Interviewer: A loop aspartate on our target, a BP74 N-terminal domain-containing protein, meets three side chains of the starting nanobody. Both chains are numbered sequentially, without an antibody scheme.

The target: MEEAYFEVIDAWEDTLIIKLIDPIRIQEARDILAGRETEKTHVMGTVVKQPADYNPGWSYHLSPFSIQFFATAIEVCDGAFRDVEKYLEEVCGAFLPNCVFCPWASRLTKEVYIGDVPSDRII

The starting nanobody: EVQLVESGGGLVEAGGSLRLSCVASGLTSSKLDMAWFRQVPGQEREFVSHIRYFGGSTYYADSVKGRFTISRDNAKNAMYLQMNELKPDDTAVYYCAAVEGYPSYIREPEAYDFWGQGTQVTVSS

The two are predicted to dock like this:
């Protein structure tokens, strides 16, 4: 099973790591980073209200099964990483119905390797 | 503090066009999301349109889609609303609004920190 991790930055310069497990999505992310894809460059995914080990700074992550890339801004799911954190109790309800988050001002910046992602805990 | 000044309102016959302008001054940052709201006396302010600073995406109330176009010129700290195919129901005071950041709730007046004094648009039948 193939997996890869990518850094995403938003309009506030906050960063979020996404995990991709679909070889098609992984290739799409690499095409975006290489400049081969220039239209479908914005990340969309379903918010899971639990932290992920690869994203220790956030109380949520995007489900790896849900991630896709899109071109056209969609108001109902647009927003900032920090607002998802701030309003997390409202997510999947009044905020981000159906848990879909599509931060249109976001962009992929680089591929990240597991060894580069800080551990949540050191004993 | 940020000050917003609207202009371009007036009287126009139904089917006509107007272009509203809003110029911002006193900025501590040019990174403003901006919007148009309108108000008929005795009613709440109604969302018309929003334009993002980052990425420049635009959003419209259903009642104006296809007729109104929001745009901006960041070098002039200005926002515009091109209003075509005007109807008597578009008669209102139009307000420029702005906020620093990337608000998720863009249709609510409470999302905006800065407001202009308004410009009257009157559409005659």
């Amino acid at each position: 099973m193939e997996e890869a991790y990518f850094e995403v930055i938003d309009a506030w310069e906050d960063t979020l790591i996404i995990k991709l497990i679909d070889p098609i999505r992984i290739q799409e992310a690499r095409d975006i980073l290489a400049g081969r894809e220039t239209e479908k460059t914005h990340v969309m995914g379903t918010v899971v209200k639990q932290p992920a080990d690869y994203n220790p700074g956030w109380s949520y992550h995007l489900s790896p099964f849900s991630i896709q890339f899109f071109a056209t801004a969609i108001e109902v799911c647009d927003g900032a990483f920090r607002d998802v954190e701030k309003y997390l109790e409202e997510v999947c309800g009044a905020f981000l119905p159906n848990c879909v988050f599509c931060p249109w001002a976001s962009r992929l910046t680089k591929e990240v390797y597991i060894g580069d992602v800080p551990s949540d805990r050191i004993i | 503090e940020v000050q917003l000044v609207e202009s371009g309102g007036g009287l126009v016959e139904a089917g006509g066009s107007l272009r509203l302008s809003c110029v911002a001054s006193g900025l501590t940052s040019s990174k403003l999301d901006m919007a148009w709201f309108r108000q008929v006396p005795g009613q709440e302010r109604e969302f018309v349109s929003h334009i993002r600073y980052f990425g420049g995406s635009t959003y419209y109330a259903d009642s104006v889609k296809g007729r109104f176009t929001i745009s901006r010129d960041n070098a002039k700290n200005a926002m515009y609303l091109q209003m075509n195919e005007l109807k008597p129901d578009d008669t209102a005071v139009y307000y420029c609004a702005a906020v620093e950041g990337y608000p998720s709730y863009i249709r609510e007046p409470e999302a905006y920190d800065f407001w202009g004094q308004g410009t009257q648009v009157t559409v005659s039948s």

What touches that aspartate?

Designer: The target's Asp78 meets the binder's Arg52 and Tyr59 from CDR2, and Tyr102 from CDR3. Every structure and binding verdict here is predicted, not measured. Each variant is compared with the best design so far, the reference.

Interviewer: What happens with aspartate in place of Tyr102?

Designer: It is predicted to bind far more weakly. The tyrosine lies against the target's Ala11, Asp78, Gly79 and Ala105, and hydrogen-bonds to Asp78. The variant has no reliable pose, plausibly because it loses the ring and brings like charges together.

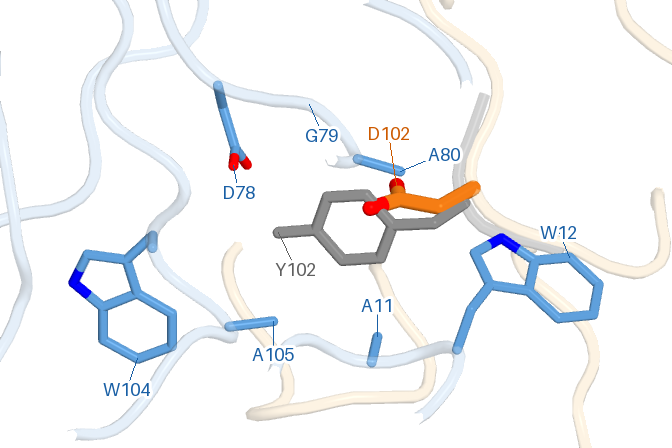
Aspartate (orange) in place of Tyr102 (gray), overlaid on the reference pose near the target's Ala11, Asp78, Gly79 and Ala105 (blue). Here and below, any dashes link polar atoms that lie close in one sampled model; only those that persist from model to model count as bonds in the text.

Interviewer: And asparagine in place of Ile106, in CDR3?

Designer: That badly underperforms in silico. Isoleucine rests against the target's Glu75, while the variant finds no convincing placement. A polar amide may be a poor cover for glutamate's hydrocarbon stem.

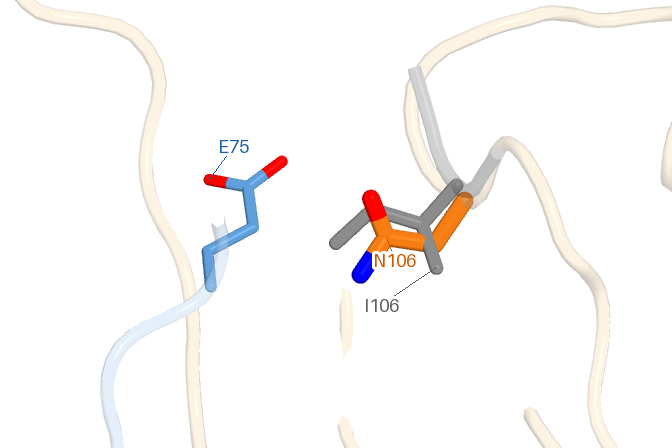
Asparagine in place of Ile106, overlaid on the reference pose beside the target's Glu75.

Interviewer: Lysine in place of Gly56, in CDR2?

Designer: Predicted binding is essentially unchanged. Neither residue keeps up any contact with the target, so the added charge apparently lacks a partner. Glycine stays.

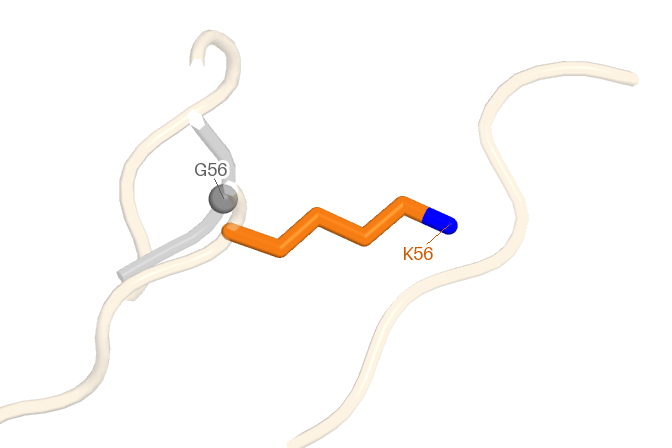
Lysine in place of Gly56, with no target residue close enough to draw.

Interviewer: Next door, glycine in place of Ser57?

Designer: This is a better predicted binder, and becomes the reference. Serine grazes the target's Ala73, Asp78 and Trp104; glycine grazes only Ala73 and Trp104. The gains lie elsewhere: the binder's Tyr59 now meets Ile74, and its Tyr102 hydrogen-bonds to the backbone of Ala105. Removing a side chain may let the loops settle closer.

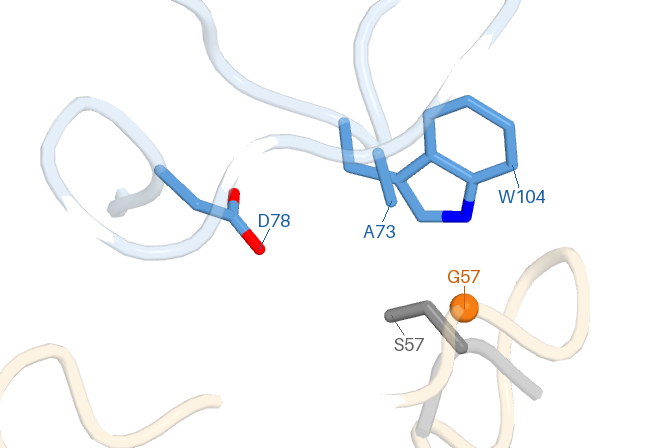
Glycine in place of Ser57, near the target's Ala73, Asp78 and Trp104.

Interviewer: What about proline in place of the binder's Arg107?

Designer: It is predicted to diminish binding sharply. This CDR3 arginine forms a salt bridge with the target's Glu75, and with proline the pose is uncertain. Proline removes the charge and constrains the backbone, and either could matter.

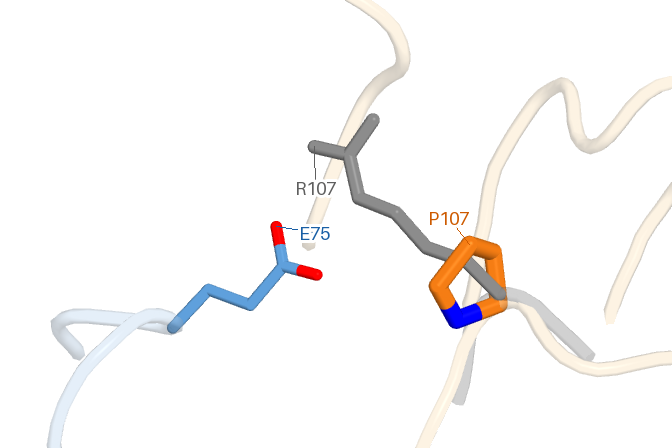
Proline in place of the binder's Arg107, overlaid on the reference pose beside the target's Glu75.

Interviewer: Tyrosine in place of Arg52?

Designer: A much poorer predicted binder results. Arginine makes a salt bridge to the target's Asp78, whereas the variant has no dependable pose. Tyrosine can donate a hydrogen bond, but presumably cannot stand in for a positive charge.

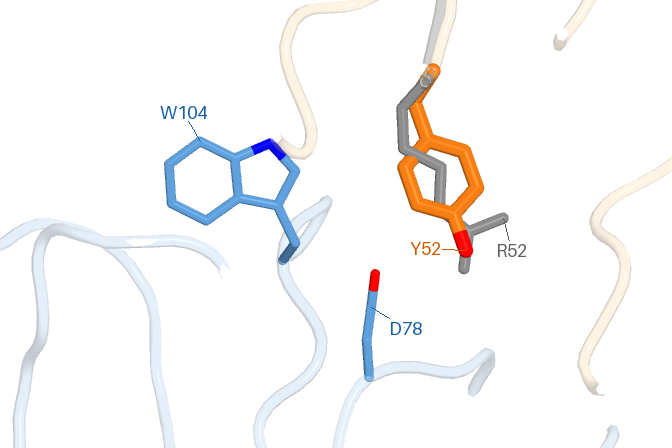
Tyrosine in place of Arg52, overlaid on the reference pose near the target's Asp78 and Trp104.

Interviewer: How does alanine in place of Gly101 fare?

Designer: It is predicted to bind much more weakly. This CDR3 glycine only brushes the target's Trp12, so contacts hardly explain why the variant's placement becomes unreliable. Perhaps the loop needs a backbone shape that glycine adopts more easily.

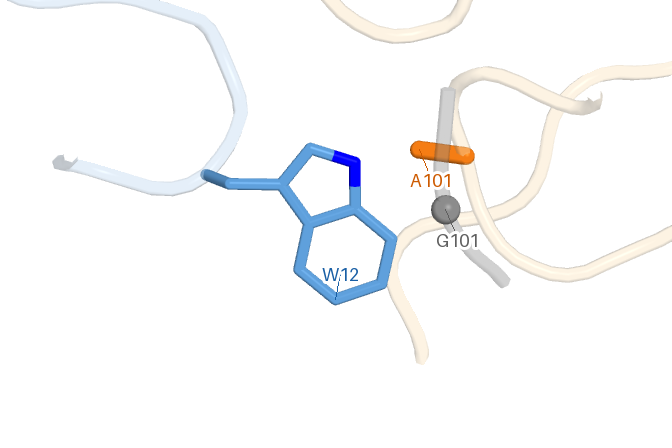
Alanine in place of Gly101, near the target's Trp12.

Interviewer: Leucine in place of Tyr59?

Designer: That underperforms in silico by a wide margin. Tyrosine spreads across the target's Ala73, Ile74, Glu75 and Asp78, and hydrogen-bonds to Asp78. No trustworthy pose emerges with leucine, which is hydrophobic but lacks both the flat ring and the hydroxyl.

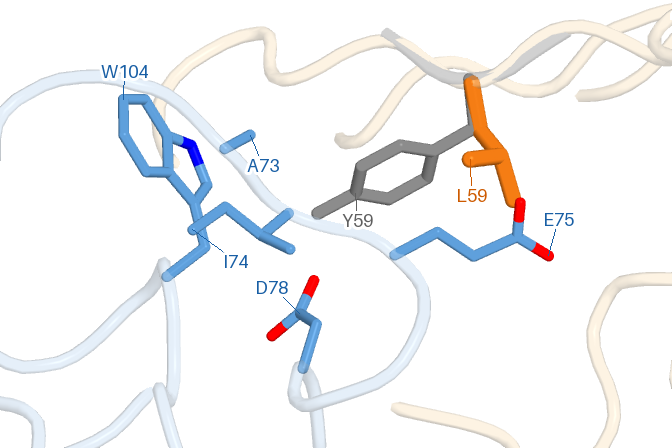
Leucine in place of Tyr59, overlaid on the reference pose near the target's Ala73, Ile74, Glu75 and Asp78.

Interviewer: And valine in place of Tyr59?

Designer: It too is a far poorer predicted binder, without a settled pose. Shorter still, valine probably cannot span tyrosine's patch, and it offers the target's Asp78 no side-chain hydrogen bond.

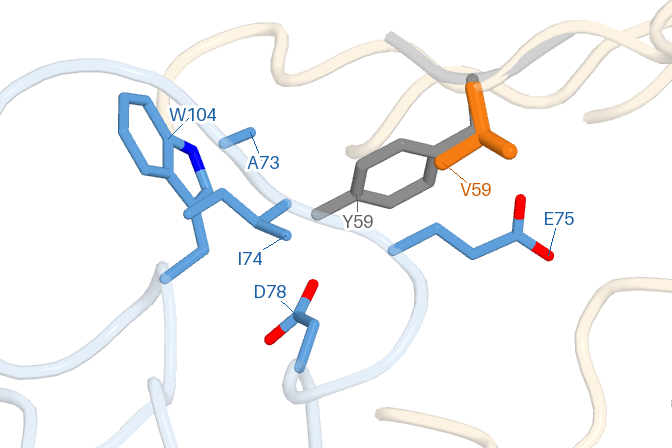
Valine in place of Tyr59, overlaid on the reference pose near the target's Ala73, Ile74, Glu75 and Asp78.

Interviewer: What about valine in place of Phe54, in CDR2?

Designer: The mutation is predicted to diminish binding. In the reference, phenylalanine leans on the target's Ala105; valine touches both Ala105 and Ala11. The contacts alone don't account for the decline, though the broad ring may fill the space better.

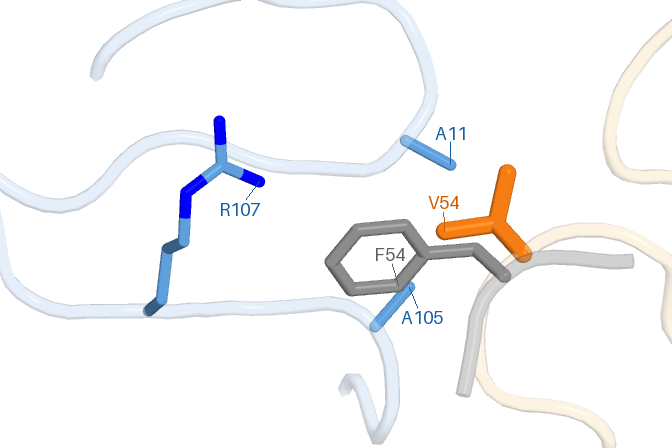
Valine in place of Phe54, near the target's Ala11, Ala105 and Arg107.

Interviewer: Glutamine in place of Arg52?

Designer: This variant is predicted to bind far more weakly. The salt bridge to the target's Asp78 is no longer possible, and the pose is in doubt. Both neutral replacements can hydrogen-bond, which suggests that arginine's charge matters.

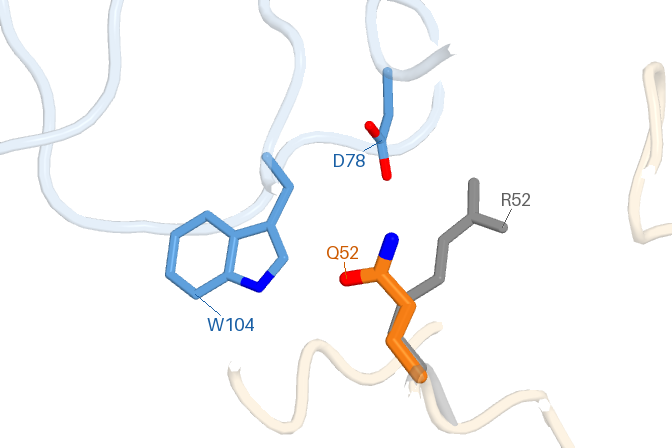
Glutamine in place of Arg52, overlaid on the reference pose near the target's Asp78 and Trp104.

Interviewer: Phenylalanine in place of Glu100, in CDR3?

Designer: It heavily underperforms in silico. Glutamate just skims the target's Trp12, and the variant cannot be placed with confidence. So slight a contact explains little; a bulky ring might disturb the loop itself.

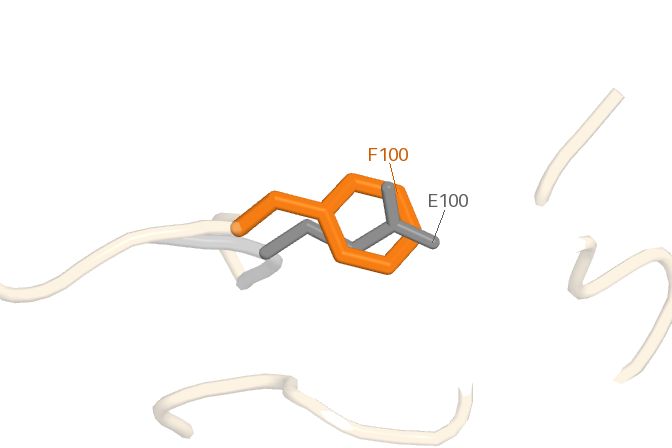
Phenylalanine in place of Glu100, with no target residue close enough to draw.

Interviewer: Tryptophan in place of Tyr59?

Designer: That mutation is predicted to diminish binding greatly, and gives no secure pose. Tyrosine's fit along the target's Ala73 to Glu75 evidently takes more than aromaticity. All three replacements differ in shape and lack the hydroxyl that bonds to Asp78, so either feature could be responsible.

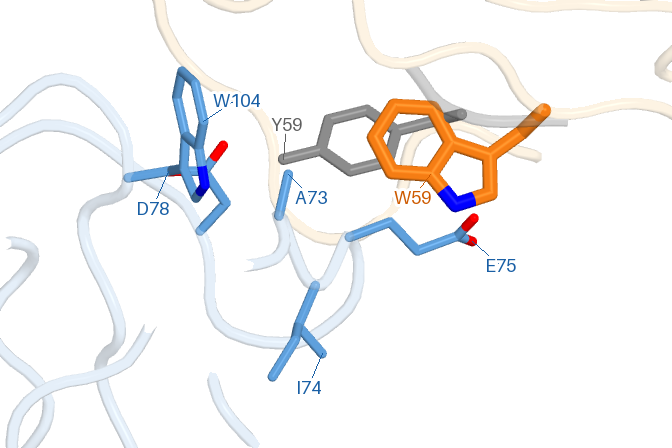
Tryptophan in place of Tyr59, near the target's Ala73, Ile74, Glu75 and Asp78.

Interviewer: Glutamine in place of Gly55, in CDR2?

Designer: It is predicted to boost binding, and is carried forward. Glycine scarcely reaches the target's Trp104. Glutamine lies against that residue and hydrogen-bonds to His42, on a target strand. Its length and polar tip seem to suit both neighbours.

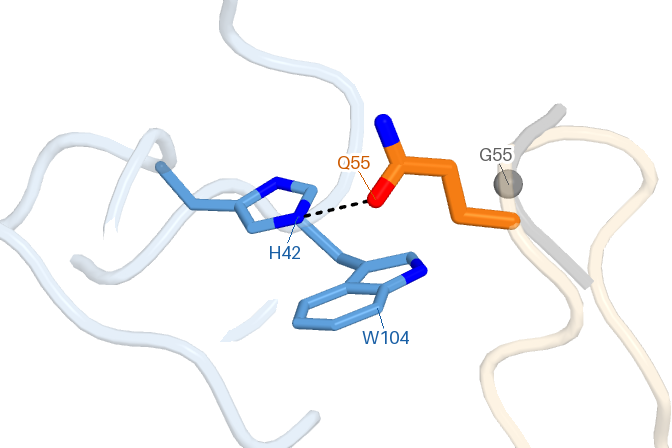
Glutamine in place of Gly55, near the target's His42 and Trp104.

Interviewer: Phenylalanine in place of Tyr105, in CDR3?

Designer: This outperforms the reference in silico and replaces it. Both rings nestle against the target's Tyr87 and Phe95, but tyrosine's hydrogen bond to Glu90 disappears. That bond may not repay the cost of stripping water from its partners, leaving a plain ring better suited to this aromatic patch.

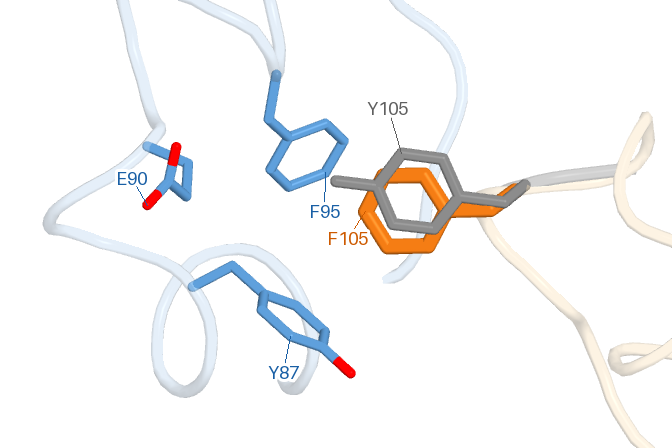
Phenylalanine in place of Tyr105, near the target's Tyr87, Glu90 and Phe95.

Interviewer: Valine in place of Ile106?

Designer: Predicted binding is about the same, so isoleucine stays. Valine keeps the contact with the target's Glu75, and the binder's Phe54 gains one with the target's Arg107. Unlike asparagine, valine preserves a branched, nonpolar side chain, which may be what counts.

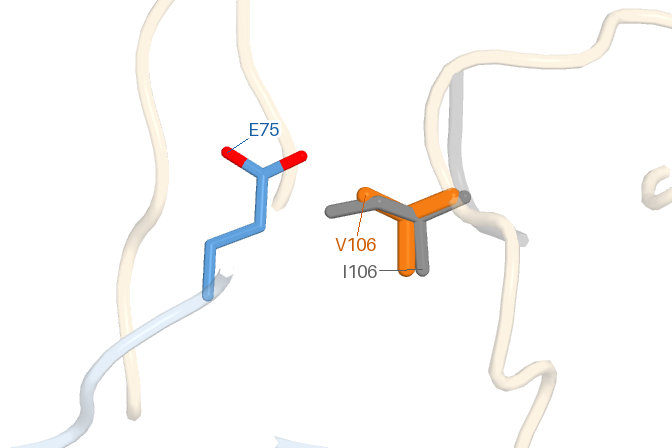
Valine in place of Ile106, beside the target's Glu75.

Interviewer: Which design comes out best overall?

Designer: The one with glutamine in place of Gly55, glycine in place of Ser57 and phenylalanine in place of Tyr105. It is predicted to bind far more tightly than the starting nanobody, with a confidently modelled interface.

Its sequence: EVQLVESGGGLVEAGGSLRLSCVASGLTSSKLDMAWFRQVPGQEREFVSHIRYFQGGTYYADSVKGRFTISRDNAKNAMYLQMNELKPDDTAVYYCAAVEGYPSFIREPEAYDFWGQGTQVTVSS

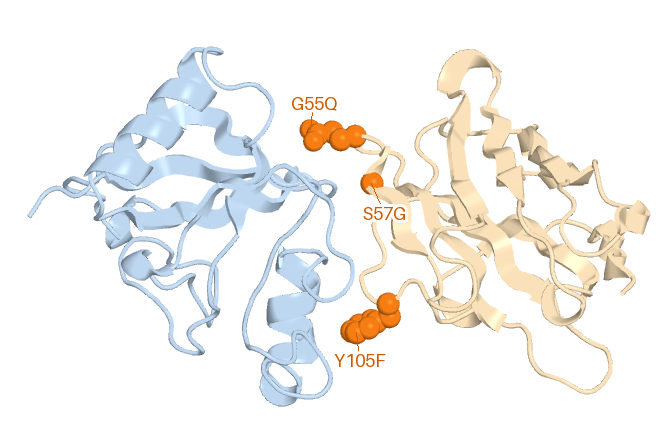
The final complex, with the target pale blue, the binder pale orange and side chains differing from the start as orange spheres.

Interviewer: So what does this target want from a binder?

Designer: The predictions favor meeting the target's Asp78 with the binder's positive Arg52 and the rings and hydroxyls of Tyr59 and Tyr102. For the target's Glu75, they favor arginine at binder position 107 and isoleucine or valine at 106.

Around that core, they prefer phenylalanine at binder position 105 against Tyr87 and Phe95, glutamine at 55 reaching His42 and Trp104, phenylalanine over valine at 54, and glycine over serine at 57. The binder's Ser104 hydrogen-bonds to Ala80 and Asp83, though no variant tests it.

They argue against giving up either salt bridge, replacing the two tyrosines at the target's Asp78, or making binder position 106 polar. The binder's Glu100 and Gly101 also look best left alone, however little of the target they touch.